Minibinder variants against a DUF1904 domain-containing protein from Rhodobacterales

Target sequence: MYGKILNLKFSNMEEAQLAASFFSENIGLKIAEFKIIGFNVFIGQKGDLNVSIKFENVPAIKNFETKYPEIIKGLRKSLVFKETVFLGVCAYTFEKEAAVTEN

Starting binder sequence: RRPADRRPRRYRIGDLVFILLPPRDRRLRVRVRRGRASATLRARTPRDIEGMRAVLASAAARASDEGSDDLLTELFAAIRRHARRLAR

Predicted starting complex, target first:
């Protein structure tokens, strides 16, 4: 299990919220395509955004890496933000399975 | 009713208001406002405009459960008209 963590810094909360919507729509709706096994988007209080993406194996993260520049291009051209990236192997994980919910 | 490129246009989708601002420095500008908070997106090239549309569409999809595209279609039509004006 491998993780890619994006830390984005925007000028304000509304920009971070726009970016959160962007990641939700353009990555979150493509979980099967990217073979993503965990996806979380966190909005910080000062216009920070953390996007946590878990992959099953190296081929999945490499495939995502080839697609990510085109995905993020729209965001980069529309807003000004600083991006830092962390890549790593998952040393420990716990995710409470979401309860089966209404349809 | 015509043409919308003469003044700012407002498009409400959920709790968001999309405001097509007058161009500045040859850049097309769209403000996204939620209550008192706002962000302004900018685009100059056709490639930048496509990226800006993706951000706006993503925001609209998250703001409305209806999935209606009529207001988005109108907003994007206005964006294209302004973009053609800037390209001259």

All structures and outcomes below were predicted by computation, and none was tested experimentally.

Variant 1. Predicted binding of the target after the binder replacements Asp48Glu + Val55Thr deteriorated sharply from the starting baseline. Asp48 had rested against target Lys77, and Val55, in the same helix, against target Phe22 and Leu75. The variant could not be placed reliably. Threonine's hydroxyl may have suited that hydrophobic patch poorly, although its effect was not isolated.

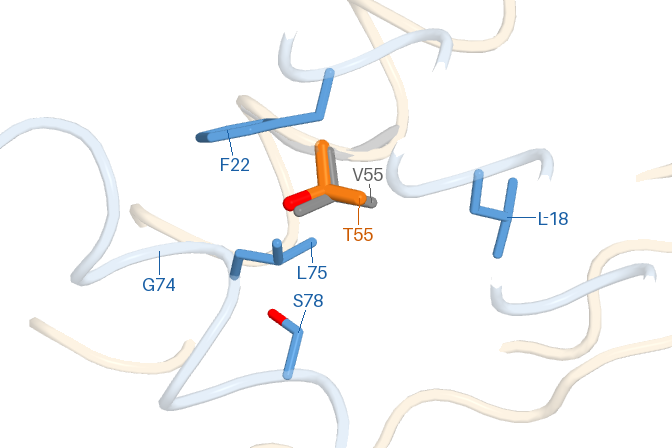
Val55Thr near target Phe22 and Leu75, with the old side chain gray, the new one orange and target residues blue. Throughout, dashed lines are the polar contacts of just the one model drawn; the description keeps to bonds found in a majority of the models.

Variant 2. Leu41Ile + Ser58Asp + Arg62Lys versus the baseline: the variant was predicted to bind far more weakly. Leu41, on strand 4, had met target Ser78. On helix 1, Ser58 had hydrogen-bonded to target Asn26, and Arg62 had lain across target Ser21, Ser24 and Glu25. No dependable complex emerged; Asp58 may have been repelled by target Glu25.

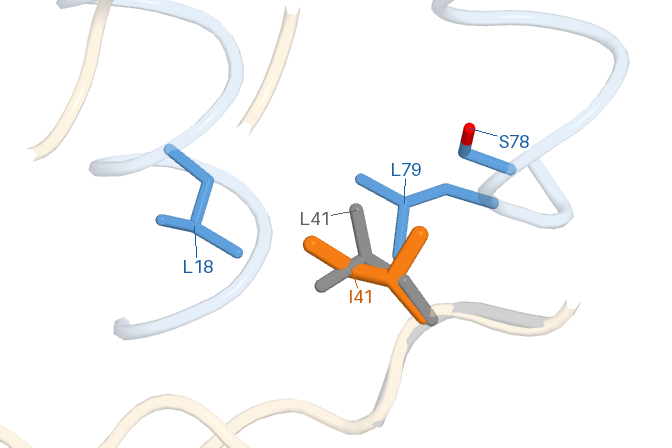
Leu41Ile beside target Leu18, Ser78 and Leu79.

Variant 3. Annotation for Leu16Asp + Arg42Lys: predicted to be strongly affinity-reducing. Leu16, on strand 2, had grazed target Glu14, while Arg42, on strand 4, had shared a backbone hydrogen bond with target Ser78. The binding mode became uncertain. Lysine could in principle keep that bond, so placing an acid near target Glu14 seemed the likelier problem.

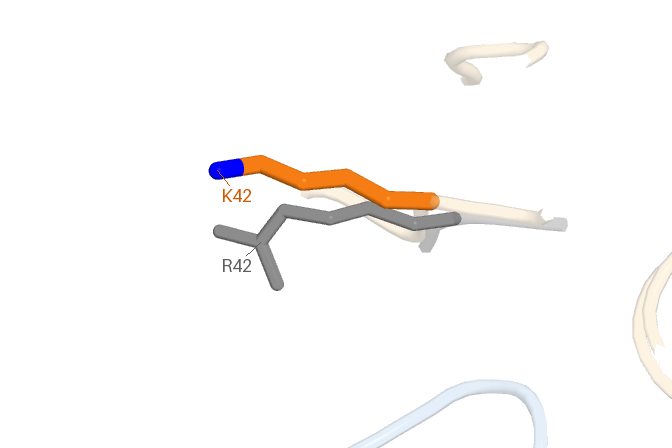
Arg42Lys, with no target residue near enough to draw.

Variant 4. Modelled binding after Leu41Ile + Asp48Glu + Arg62Tyr deteriorated greatly. The original residues had contacted target Ser78, Lys77 and the patch around Glu25, respectively, but their successors could not be located with confidence. Tyrosine removed a positive charge beside an acidic residue, one possible cost.

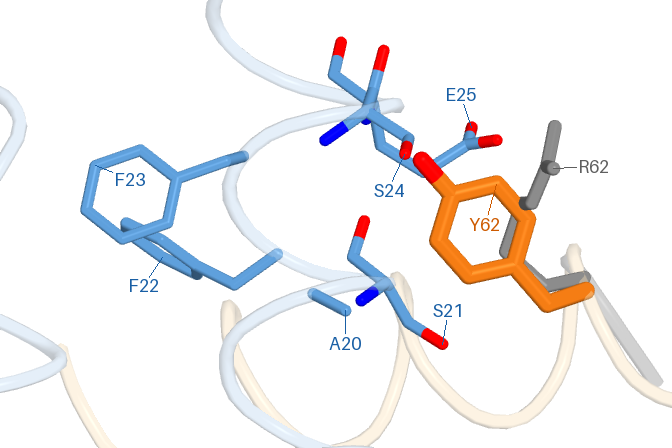
Arg62Tyr beside target Ser21, Ser24 and Glu25.

Variant 5. Against the baseline, Met52Leu + Val55Leu was expected to bind much more weakly. On helix 1, Met52 had made a backbone hydrogen bond to target Ser78, and Val55 had fitted against target Phe22 and Leu75. No convincing arrangement remained. Both replacements were hydrophobic, suggesting that shape mattered as well.

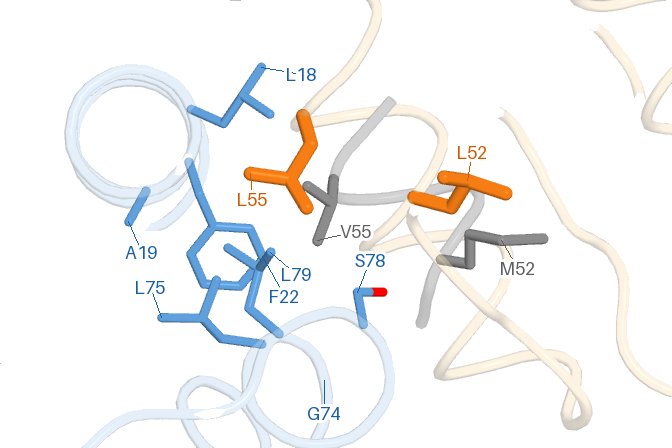
Met52Leu + Val55Leu among target Leu18, Phe22, Leu75 and Ser78.

Variant 6. Leu16Glu + Ala39Gly + Ala61Arg was computed to be strongly affinity-reducing. Ala39, on strand 4, had sat against target Glu14 and Glu15, while Leu16 and Ala61 had only brushed target Glu14 and Glu25, respectively. The new interface was unresolved. Glycine may have loosened the strand while removing a contacting methyl group.

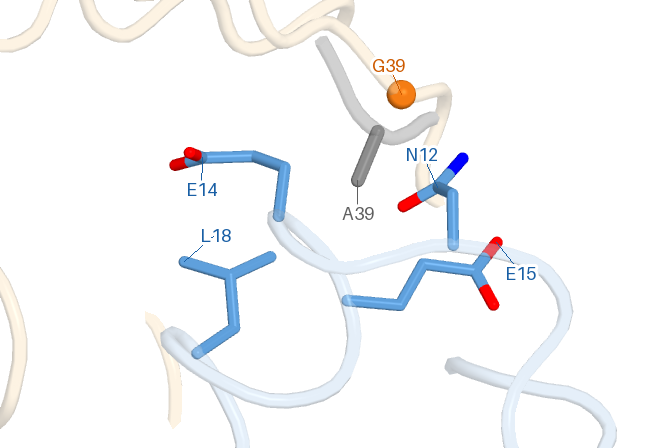
Ala39Gly near target Asn12, Glu14, Glu15 and Leu18.

Variant 7. Predicted binding after Ala54Gln + Ser64Gly + Asp70Arg improved, and this became the baseline. Gln54, on helix 1, skimmed target Phe22 as alanine had, and also reached target Gly74. Binder positions 64, in a loop, and 70, in helix 2, had no lasting target contact before or after. Binder Ser38 lost its backbone hydrogen bond to target Asn12. These contacts did not explain the gain.

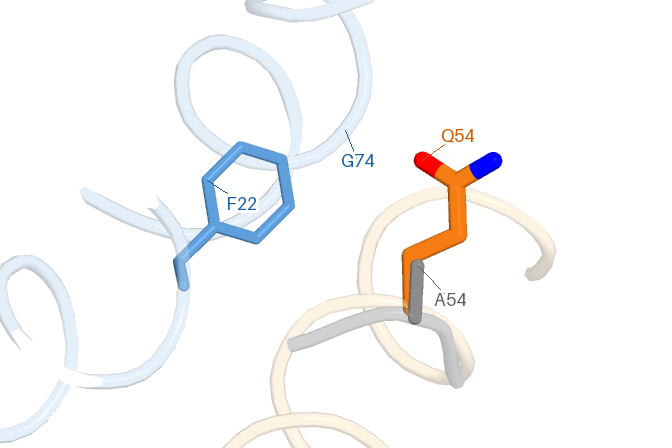
Ala54Gln beside target Phe22 and Gly74.

Variant 8. Val32Glu + Ala37Arg + Arg62Leu versus the new baseline: far weaker binding was predicted. Val32, on strand 3, had leaned on target Leu18, and Ala37, on strand 4, had grazed target Glu14. In this baseline Arg62 also formed a salt bridge with target Glu102. The variant lacked a reliable placement, perhaps because it charged a hydrophobic contact and removed an ion pair.

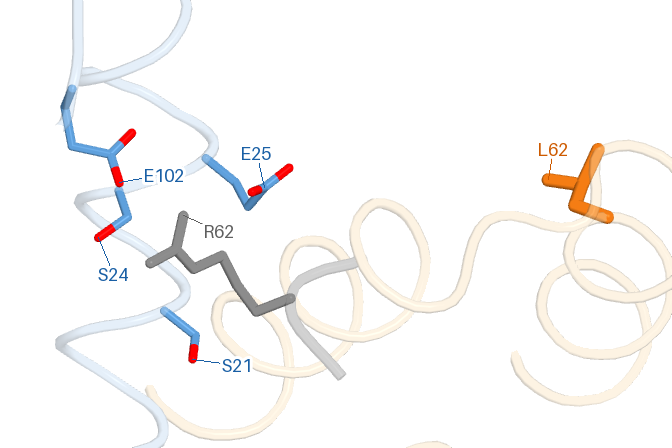
Arg62Leu near target Ser21, Ser24, Glu25 and Glu102.

Variant 9. Annotation for Gly51Ala + Arg62Glu: severely affinity-reducing in the prediction. Gly51, on helix 1, had made a backbone hydrogen bond to target Ser78. No trustworthy complex was obtained. An added methyl might have crowded that approach, and Glu62 might have repelled target Glu25 and Glu102.

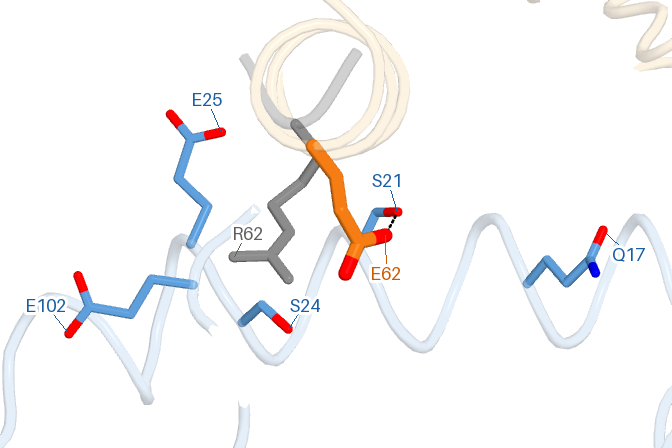
Arg62Glu near target Ser21, Ser24, Glu25 and Glu102.

Variant 10. Computed binding after Ala37Gly + Asp48Gln improved, and both replacements were carried forward. Gly37 kept a faint contact with target Glu14. Gln48 gave up aspartate's salt bridge with target Lys77, only brushing that residue and Ser78. Elsewhere, binder Val55 gained contacts with target Leu18 and Ser78, binder Arg62 formed a salt bridge with target Glu25, and binder Leu41 left target Ser78. A resettling of the interface may have outweighed the lost ion pair.

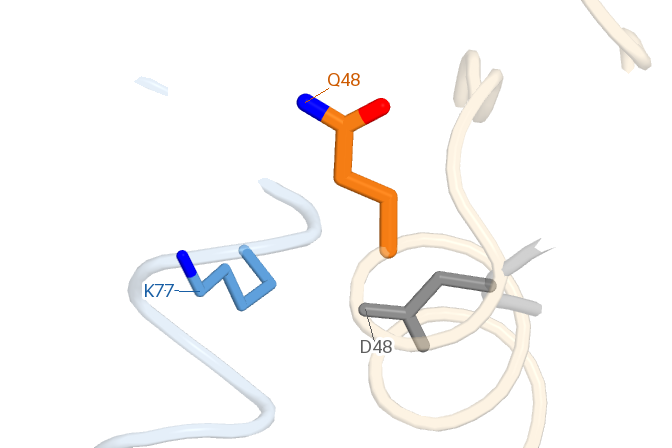
Asp48Gln beside target Lys77.

Variant 11. Compared with that baseline, Leu20Arg + Gly37Ala + Gln54Phe was predicted to bind far more weakly. Leu20, on strand 2, had no persistent target contact; Gly37 had lightly touched target Glu14, and Gln54 target Phe22 and Gly74. The variant's position was uncertain, and such marginal contacts offered little explanation.

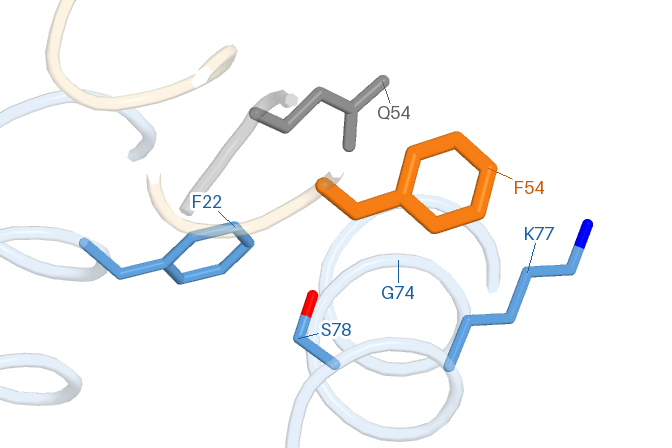
Gln54Phe near target Phe22, Gly74, Lys77 and Ser78.

Variant 12. Val32Ile + Leu41Ala + Met52Asn was modelled as strongly affinity-reducing. Val32 had contacted target Leu18, Leu41 now lay against target Leu79, and Met52 retained its backbone bond to target Ser78. No clear binding mode survived. Alanine was plausibly too short to replace leucine's hydrophobic contact.

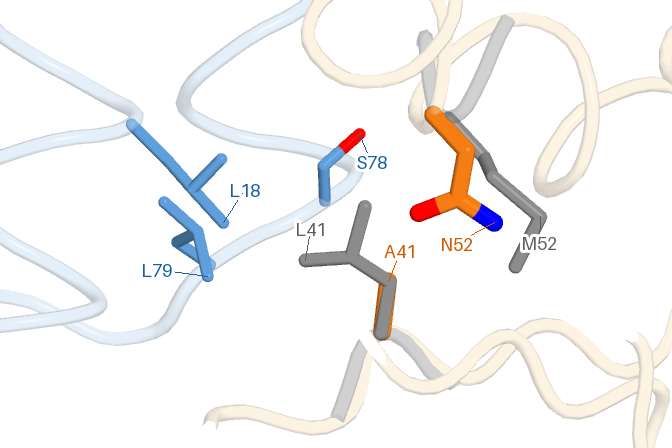
Leu41Ala + Met52Asn beside target Leu18, Ser78 and Leu79.

Variant 13. Expected binding after Leu41Val + Val55Ser deteriorated steeply. Val55 had nestled among target Leu18, Phe22, Leu75 and Ser78, with Leu41 against target Leu79. Both replacements removed nonpolar surface from this patch, which could explain why no reliable complex formed.

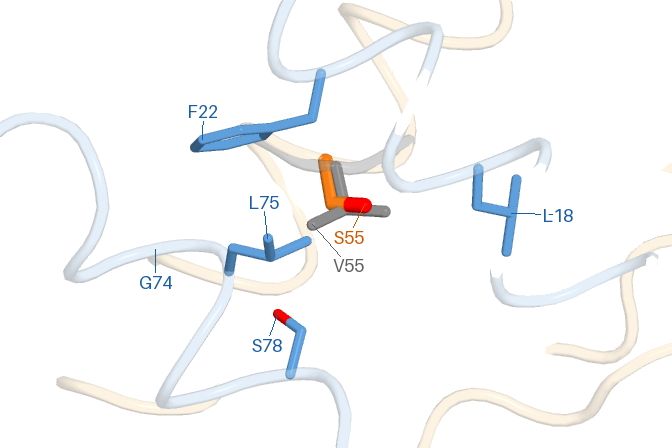
Val55Ser among target Leu18, Phe22, Leu75 and Ser78.

Variant 14. Val32Leu + Ser38Lys versus the baseline: the variant was computed to bind much more weakly. Val32 had met target Leu18, while Ser38, on strand 4, had skimmed target Asn12 and Glu14. The new contacts could not be assigned. Leucine may have fitted the strand less well than the more compact valine.

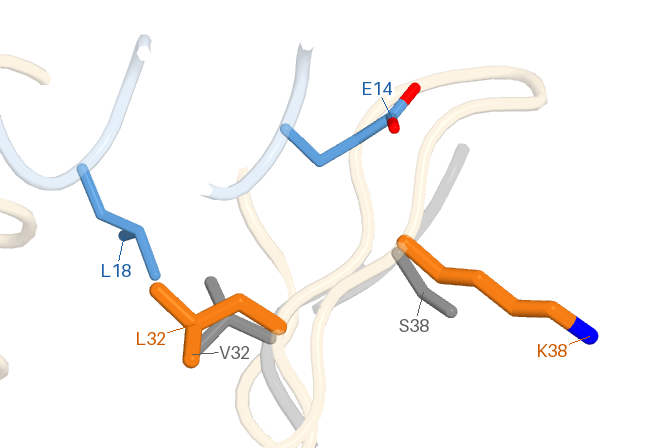
Val32Leu + Ser38Lys near target Glu14 and Leu18.

Variant 15. Annotation for Ala39Gln + Val55Met: expected to be strongly affinity-reducing. Ala39 had lain against target Glu14 and Glu15, and Val55 in the hydrophobic patch around target Phe22. The variant found no convincing fit, possibly because longer side chains held the surfaces apart.

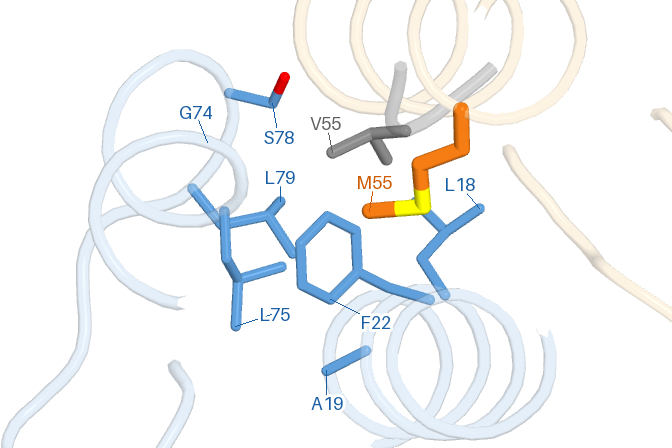
Val55Met among target Leu18, Phe22, Leu75 and Leu79.

Variant 16. Predicted binding after Leu41Tyr + Gln48Tyr + Gln54Val deteriorated greatly. Leu41 had rested on target Leu79, whereas both glutamines had made only glancing contacts. The resulting complex was ill-defined. A bulky tyrosine may have overfilled leucine's space, though the other replacements could have contributed.

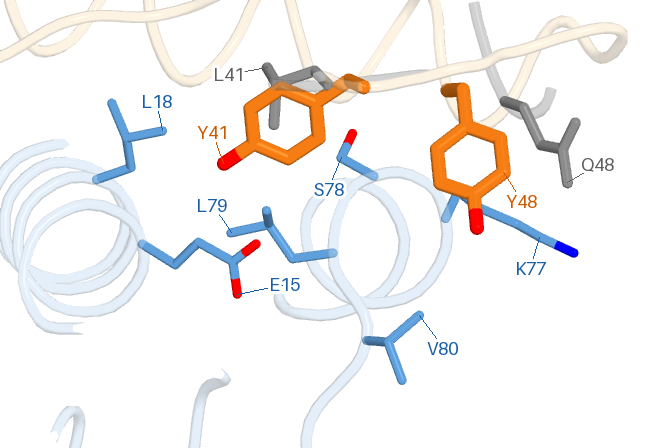
Leu41Tyr + Gln48Tyr near target Leu18, Lys77, Ser78 and Leu79.

Variant 17. Relative to the baseline, Met52Leu + Ala61Phe was modelled as a far weaker binder. Met52 had made its backbone bond to target Ser78, and Ala61, further along helix 1, had contacted target Glu25. Placement became unreliable. An aromatic ring may have suited that acidic neighbor poorly, but Met52Leu, shared with variant 5, was also suspect.

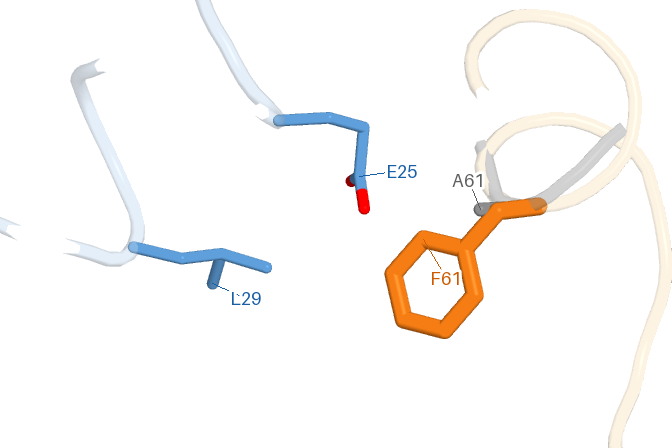
Ala61Phe beside target Glu25 and Leu29.

Variant 18. Arg47Asp + Ser58Ala + Ala61Arg was predicted to be affinity-enhancing and became the baseline. On helix 1, Asp47 settled against target Lys77, which arginine had only grazed. Ala58 kept contact with target Glu25 but lost serine's contact with target Phe22 and hydrogen bond to Asn26. Arg61 touched target Glu25 more lightly than alanine had. Binder Arg34 gained packing against target Gln17, while binder Arg62 lost its salt bridge to target Glu25. Better charge matching at position 47 and alanine's helix preference were plausible contributors, neither tested alone.

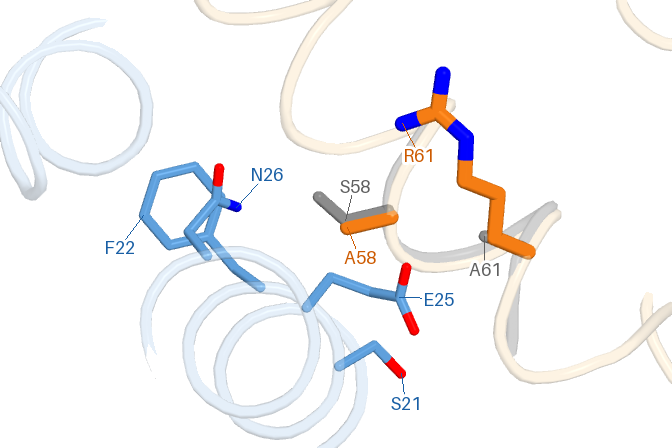
Ser58Ala + Ala61Arg near target Ser21, Phe22, Glu25 and Asn26.

Variant 19. Modelled binding after Gly37Asn + Ala39Arg + Gln54Val deteriorated sharply. Gly37 and Gln54 had scarcely contacted the target, whereas Ala39 had sat against target Glu14 and Glu15. No dependable arrangement emerged. Despite its complementary charge, arginine may have been too large there.

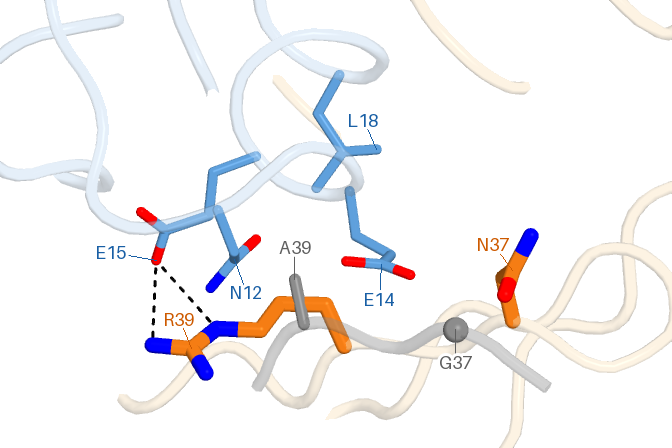
Gly37Asn + Ala39Arg near target Asn12, Glu14, Glu15 and Leu18.

The best design was variant 18, predicted to bind far better than the start. It carried Ala37Gly + Arg47Asp + Asp48Gln + Ala54Gln + Ser58Ala + Ala61Arg + Ser64Gly + Asp70Arg, and its interface was modelled with confidence.

Final binder sequence: RRPADRRPRRYRIGDLVFILLPPRDRRLRVRVRRGRGSATLRARTPDQIEGMRQVLAAAARRAGDEGSDRLLTELFAAIRRHARRLAR

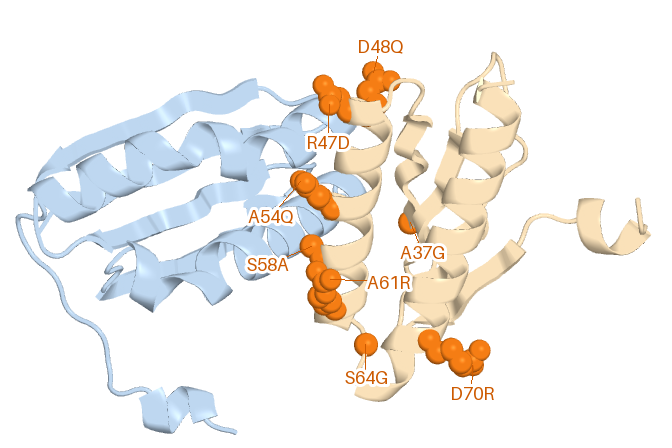
The final complex, with the target pale blue, the binder pale orange and side chains differing from the start as orange spheres.

The predictions favored a closely fitted hydrophobic center: binder Val55 against target Leu18, Phe22, Leu75 and Ser78, flanked by Val32 on target Leu18 and Leu41 on target Leu79. Around it they favored small side chains, with binder Ala39 against target Glu14 and Glu15 and binder Ala58 against target Glu25. The polar contacts came from an acidic Asp47 beside target Lys77, binder Arg34 hydrogen-bonding to target Gln17, and a long, basic Arg62 across target Ser21, Ser24 and Glu25.

The predictions argued against polar or larger residues at binder position 55, anything smaller or bulkier than alanine at 39, and even conservative swaps at 32, 41, 52 and 62. Every variant altering one of these positions fared far worse, but because replacements always came in combination, each individual preference remained an inference.